The target was the VapC45 PIN-like domain-containing protein from Actinomycetes.

Target sequence: MSSRGNTSSTNKKSNPLSEPNYQQPLEFFLDRGLGKGVAAGLIELGWHIHRIVDHFPNDAQETTDETWIEFGLTRAWVPLCKDGRIKGRAVERAPLEKHAAVMFYLDNQQLTISAMIERVHSARSAIHHAVERGGPAAYAVTAQGIRRTWP

Starting minibinder: MSELEEVFYEQVRKYGIEKPEEFLRQAKEEGLSEDELMEYLMEKRGLKEGPHASAMRVIIRRLLA

Here is the predicted structure of the unmutated complex.
Amino acid sequence: MSSRGNTSSTNKKSNPLSEPNYQQPLEFFLDRGLGKGVAAGLIELGWHIHRIVDHFPNDAQETTDETWIEFGLTRAWVPLCKDGRIKGRAVERAPLEKHAAVMFYLDNQQLTISAMIERVHSARSAIHHAVERGGPAAYAVTAQGIRRTWP
Amino acid sequence: MSELEEVFYEQVRKYGIEKPEEFLRQAKEEGLSEDELMEYLMEKRGLKEGPHASAMRVIIRRLLA
Repeated sequence: MSSRGNTSSTNKKSNPLSEPNYQQPLEFFLDRGLGKGVAAGLIELGWHIHRIVDHFPNDAQETTDETWIEFGLTRAWVPLCKDGRIKGRAVERAPLEKHAAVMFYLDNQQLTISAMIERVHSARSAIHHAVERGGPAAYAVTAQGIRRTWP
Repeated sequence: MSELEEVFYEQVRKYGIEKPEEFLRQAKEEGLSEDELMEYLMEKRGLKEGPHASAMRVIIRRLLA
């Protein structure tokens, strides 16, 4: 006979998400291609978002991918890009290798803003687990979750 | 104070280190290695594997170089 049989009714409910519980929350660094609409939508859904346009001169128009990825990774921000061109370029991938880090990008370049938000948010558990596994790696965010595309 | 030191101070504050400049100075005076400092942060301050630990290793390596 357990003395704790009815204590659960006094607990405050918490969100039942199955994501890993980090001591510090994951934070993401969005390239120019995702724009403020995607950033705002993800923030509304509880994501911690940083945008490269807020951290570099001239809306980051002349900032290389190597530069902003290194800047963000030093701050523990996970790169999130509109497309996957970075994975094909060794110089731009170097920060991922240096930090043993992962990055994410959308598999489809024809999504609306709302579809981009939904695609990324729907993959949140897979994204968090991939970050926990560590890198270096790049993942396409798909309608079904994520798919590692590099290495 | 360099940009890298500023990032280090901001990050270690998240782990309860209230005087990060003094903390770094003491680590350097004691000759702590990157591994020793990481071990302290992970075992005594709750720094967990993941992006924060990866970033901290890179920061510490550069600050102690």

All structures and binding effects described here were computed, and none was measured.

The first mutant carried S54G in helix 4 of the binder, where Ser54 hydrogen-bonded to the backbone of target His99. It ranked far worse than the starting design, which remained the baseline. No reliable bound pose emerged. Glycine has no hydroxyl to offer the target and also tends to loosen a helix, and either effect may have contributed.

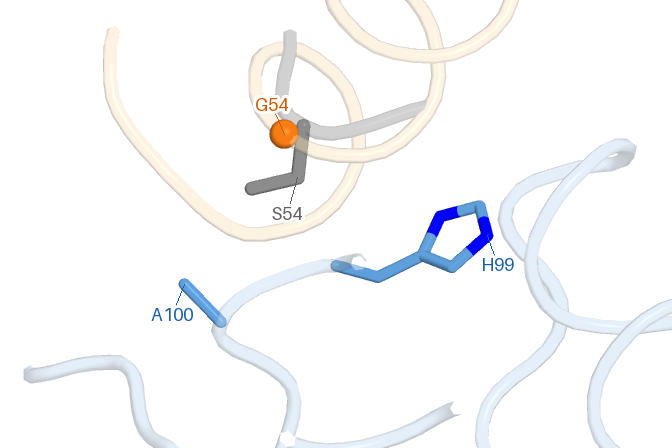
S54G overlaid on the baseline pose, with the old side chain gray, the new residue orange and target His99 and Ala100 blue. In every panel, a dashed line is a polar contact in that particular model; the discussion ignores those that don't recur across predictions.

H52Y, also in helix 4, replaced a histidine that rested against target Gln24 and Ala76. Predicted binding was greatly reduced, and the binder could not be placed with confidence. The larger ring was perhaps hard to accommodate in this version of the interface.

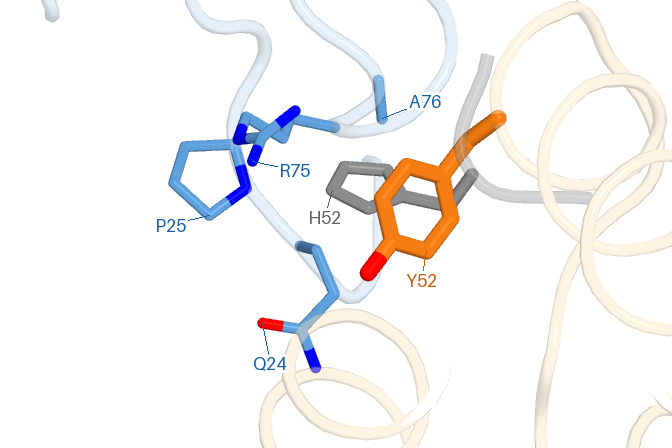
H52Y on the baseline pose, beside target Gln24, Pro25, Arg75 and Ala76.

H52Y/I59L combined the same change with one at binder Ile59, which lay against target Thr74. The result was a large predicted loss, again without a dependable pose. Leucine did not rescue the tyrosine mutant, and its own effect could not be separated.

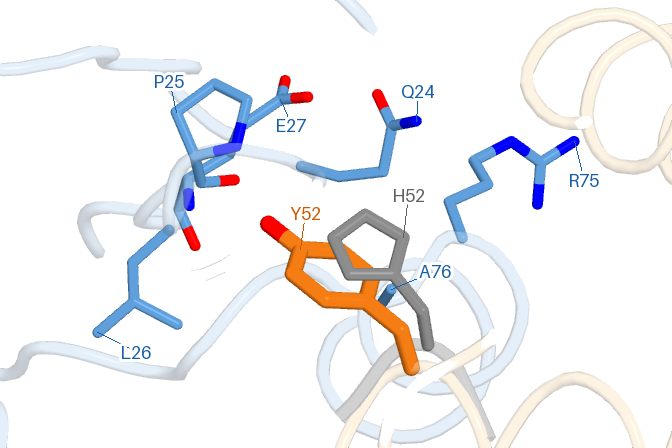
H52Y from H52Y/I59L on the baseline pose, near target Gln24 to Glu27, Arg75 and Ala76.

S54T added a methyl group to the serine that bonded to the backbone of target His99. This mutant ranked far worse. Thr54 touched His99 without forming the hydrogen bond, and binder Val58 lost contact with target Lys98. The branch probably kept the hydroxyl from pointing toward its partner, a reminder that keeping a functional group need not preserve its interaction.

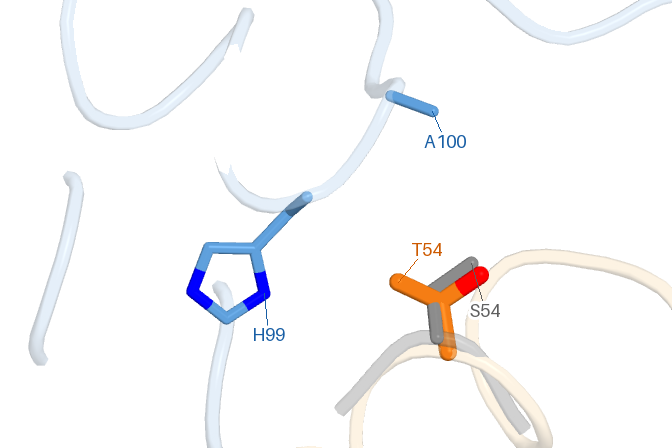
S54T beside target His99 and Ala100.

K14R/H52Y paired the tyrosine with a change in helix 1. There, binder Lys14 lay against target Gln24, shared a backbone hydrogen bond with it, and formed a salt bridge with target Glu27. Predicted binding fell steeply, and no trustworthy pose was found. H52Y alone had behaved the same way, so little could be inferred about arginine.

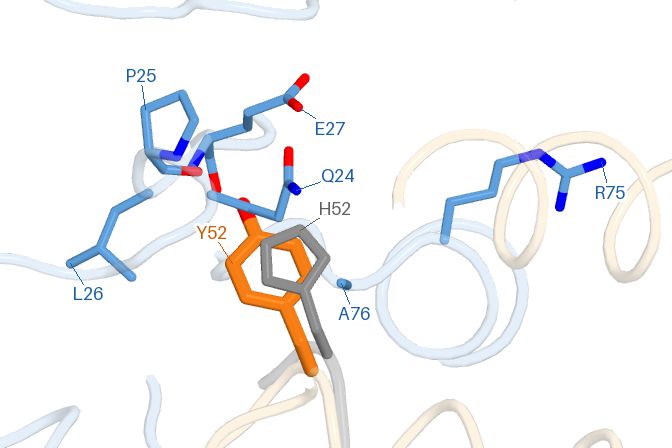
H52Y from K14R/H52Y on the baseline pose, with target Gln24 to Glu27, Arg75 and Ala76.

S54N/R62E altered the serine bonded to target His99 and an arginine, farther along helix 4, whose positive charge sat close to that of target Lys98. The mutant ranked better, and both changes entered the baseline. Asn54 hydrogen-bonded to the target backbone at His99 and Ala100, while Glu62 formed a salt bridge with Lys98. Turning repulsion into attraction was a plausible source of the gain, as was the reach of the amide, but this comparison could not divide the credit.

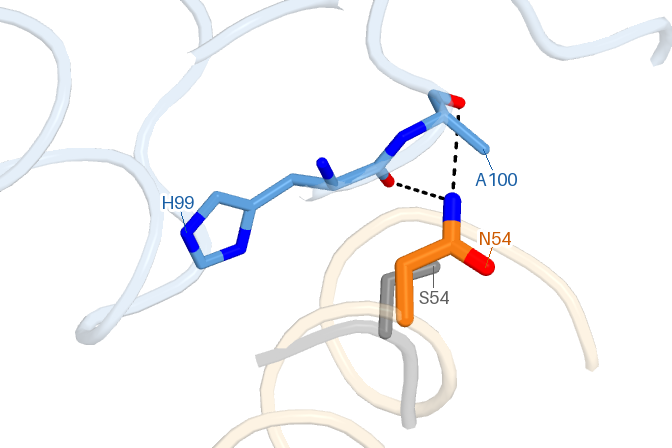
S54N from S54N/R62E, with target His99 and Ala100.

H52Y was then made in the new baseline, where His52 still touched target Gln24 and Ala76. Predicted binding was essentially unchanged, and histidine was kept. The pose shifted, with Tyr52 holding both contacts and bonding to the backbone of target Pro25, while binder Gln11, Lys14 and Tyr15 gained hydrogen bonds to Gln24. The changes at 54 and 62 apparently let the interface adjust to a ring it had not tolerated before, although the added bonds brought no net benefit.

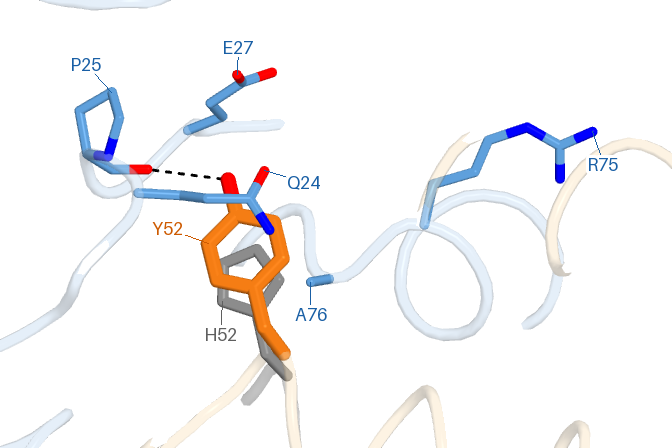
H52Y among target Gln24, Pro25, Glu27, Arg75 and Ala76.

Y40L/A55K changed a helix 3 tyrosine that had no lasting contact with the target and a helix 4 alanine that nestled against target Thr74 and Ala76. A large predicted loss followed, and the binding pose was uncertain. A long, charged lysine probably did not fit where a methyl group had been, though an effect of Y40L on the binder's fold could not be excluded.

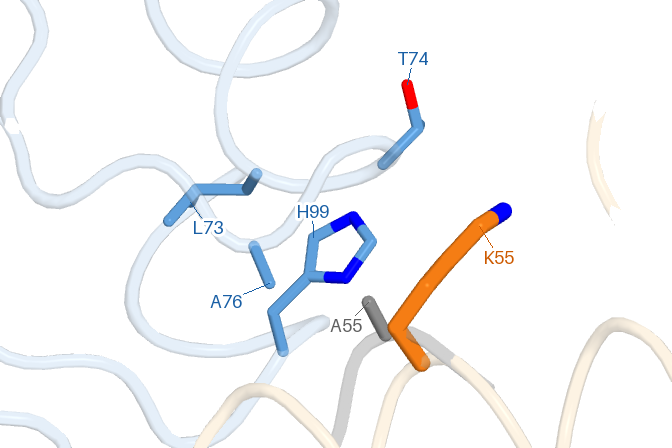
A55K from Y40L/A55K, near target Leu73, Thr74, Ala76 and His99.

Y15H/N54Y replaced the helix 1 tyrosine that leaned on target Gln24 and the asparagine bonded to target His99 and Ala100. It ranked far below the baseline and yielded no convincing complex. An aromatic ring at 54 may have been too bulky so near the target backbone, but neither change was tested alone.

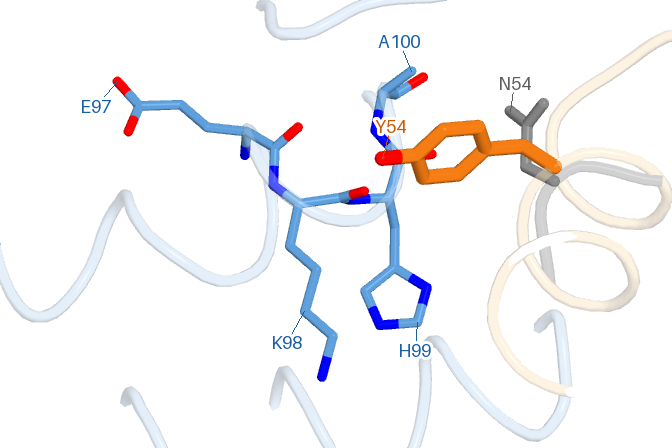
N54Y from Y15H/N54Y on the baseline pose, beside target Glu97, Lys98, His99 and Ala100.

A55N changed only the alanine that sat against target Thr74 and Ala76. Predicted binding was sharply reduced. Asn55 still touched Ala76 and made hydrogen bonds to the backbone of target Leu73 and Thr74, but the binder moved. Its Pro51 and His52 both left Ala76, gaining contacts with target Glu132 and Pro25, respectively, and its Asn54 lost the bond to target Ala100. The larger side chain seemed to have made its bonds at the expense of its neighbors' fit.

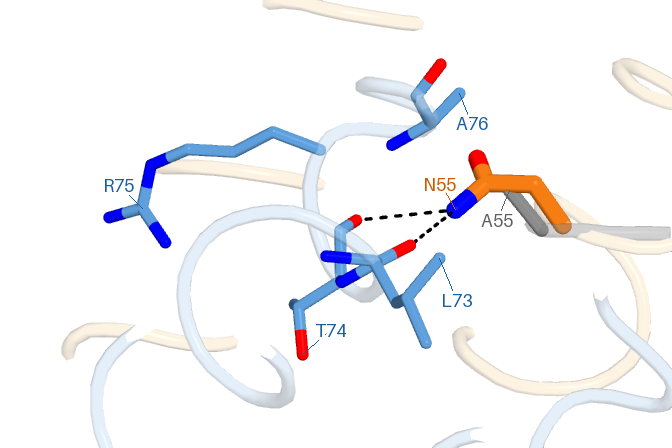
A55N with the earlier binder overlaid on the new pose, near target Leu73, Thr74, Arg75 and Ala76.

H52V put a smaller, nonpolar residue in place of the histidine touching target Gln24 and Ala76. Predicted binding was improved, and this mutant became the baseline. Val52 kept both contacts, and binder Gln11, Lys14 and Tyr15 gained hydrogen bonds to Gln24. Lys14 no longer packed against that glutamine, and binder Asn54 lost its bond to target His99. Valine may have suited the surface at Ala76 while letting helix 1 settle around Gln24. The new bonds alone were an unlikely explanation, since they had also appeared with tyrosine without a gain.

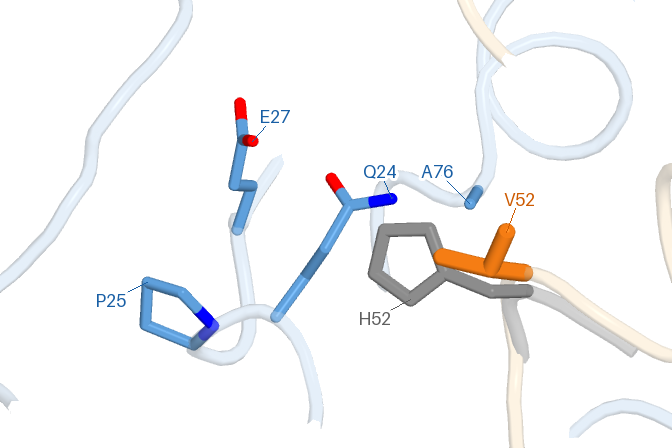
H52V with target Gln24, Pro25, Glu27 and Ala76.

L37V shortened a helix 3 leucine that made no persistent contact with the target. The mutant ranked about level with the baseline and was not adopted. Valine likewise stayed clear of the target, and the fold presumably tolerated it.

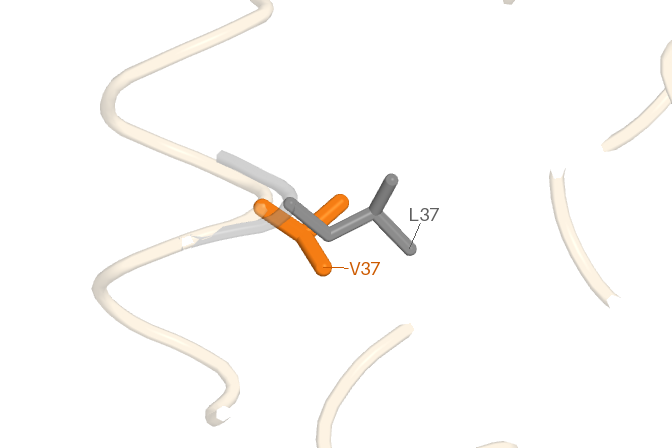
L37V, with no target residue near enough to be shown.

K14R, now on its own, replaced the lysine that hydrogen-bonded to target Gln24. There was no clear predicted gain or loss, so lysine stayed. Arg14 kept the bond and added packing against Gln24, suggesting that either long, basic side chain could serve.

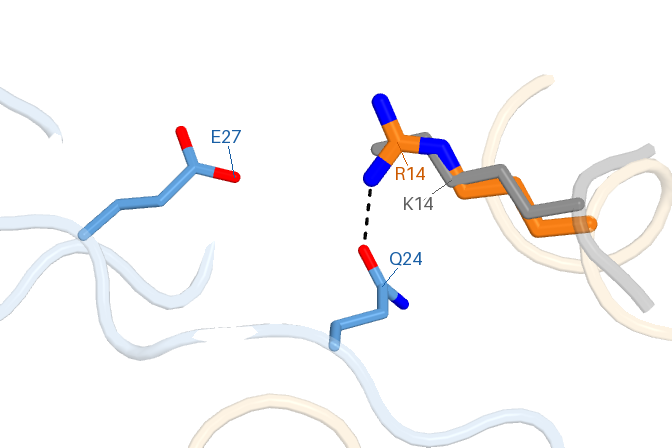
K14R beside target Gln24 and Glu27.

K14R/V52Y changed that same lysine together with the valine lying against target Gln24 and Ala76. This pair ranked worse. Arg14 traded its bond to Gln24 for a salt bridge with target Glu27, and Tyr52 kept the valine's contacts while bonding to Glu27 and the backbone of target Pro25. However, binder Gln11 lost its bond to Gln24, and binder Glu62 came near the like charge of target Glu70. Because K14R alone had been neutral, the tyrosine, by itself or in combination, was the likelier cause.

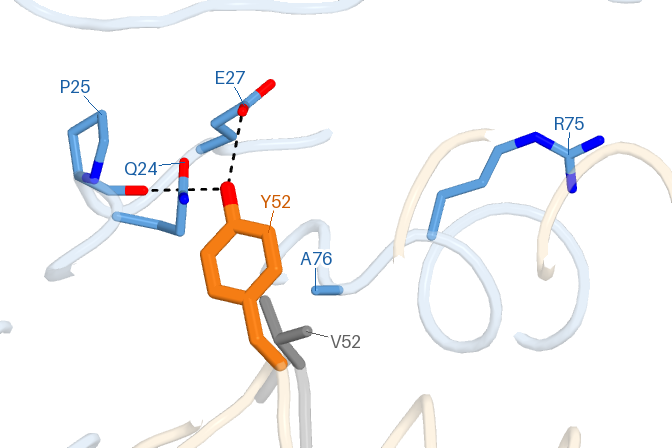
V52Y from K14R/V52Y, among target Gln24, Pro25, Glu27, Arg75 and Ala76.

N54S restored the original serine in place of the asparagine bonded to the backbone of target Ala100. Predicted binding held about steady, and the baseline kept asparagine. Ser54 only grazed target His99 and Ala100, so a hydrogen bond here appeared dispensable with Val52 and Glu62 present. This hinted that R62E had supplied much of the earlier joint gain, although the background had since changed.

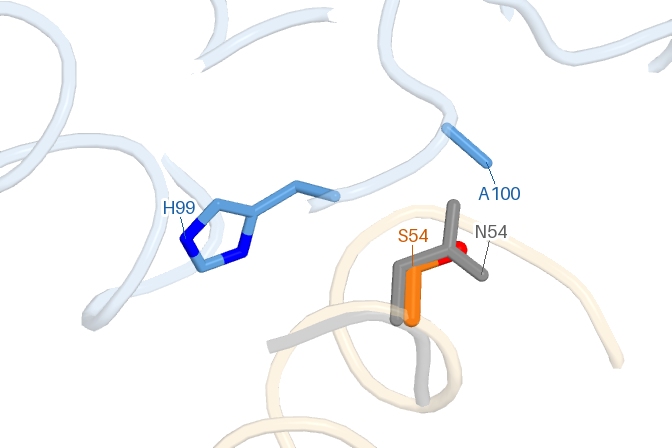
N54S next to target His99 and Ala100.

Q11F exchanged a helix 1 glutamine, hydrogen-bonded to target Gln24, for an aromatic residue. The ranking was much the same, and the change was not carried forward. Phe11 settled against target Arg75 and Ala76, while binder Lys14 and Tyr15 also lost their bonds to Gln24. New packing may have roughly offset the lost polar contacts.

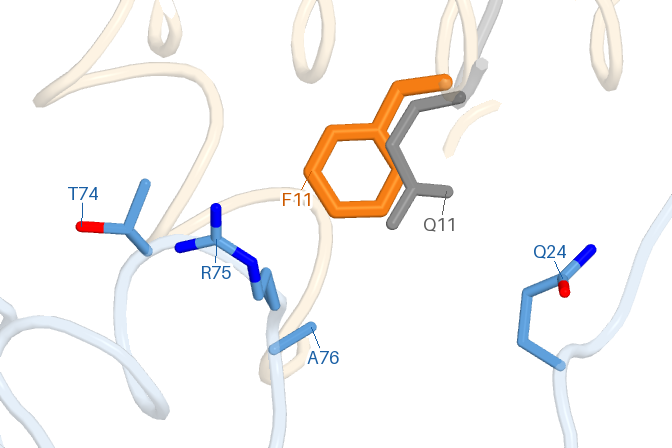
Q11F with target Gln24, Thr74, Arg75 and Ala76.

E3K reversed the charge of the helix 1 glutamate that formed a salt bridge with target Arg75. The outcome was a predicted loss. Lys3 found no stable partner on the target, which suggested that the ion pair had been contributing.

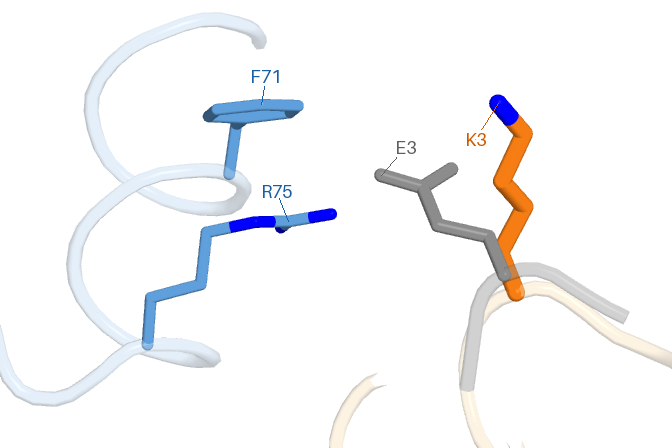
E3K near target Phe71 and Arg75.

The best design overall was H52V/S54N/R62E, which ranked far better than the start and had a confidently predicted interface.

Final sequence: MSELEEVFYEQVRKYGIEKPEEFLRQAKEEGLSEDELMEYLMEKRGLKEGPVANAMRVIIRELLA

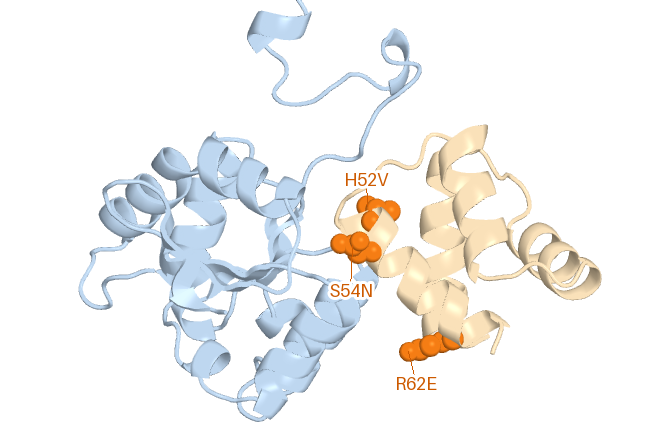
The whole final complex, with the target pale blue, the binder pale orange and the side chains changed by H52V/S54N/R62E as orange spheres.

The predictions favored a binder whose helix 4 laid compact, nonpolar side chains on the target around Thr74 and Ala76. Binder Pro51, Val52, Ala55 and Ile59 covered this patch, and Val58 met target Lys98 and His99, although positions 51, 58 and 59 were never varied alone. Valine was preferred to histidine or tyrosine at 52, and alanine was the best residue tried at 55. Position 54 was best served by a small polar residue, either asparagine or serine.

Around that core, the predictions favored acidic residues at binder positions 3 and 62, facing target Arg75 and Lys98. Binder Gln11, Lys14 and Tyr15 supplied hydrogen bonds to target Gln24, with latitude for phenylalanine at 11 or arginine at 14, and the untested binder loop residue Lys48 reached target Asn21 and Gln23. The choices to avoid were glycine, threonine and probably bulky rings at 54, larger residues at 55, tyrosine at 52, and positive charge at 3 and probably 62. Extra hydrogen bonds brought no predicted gain when they came with a shift in the binder's pose.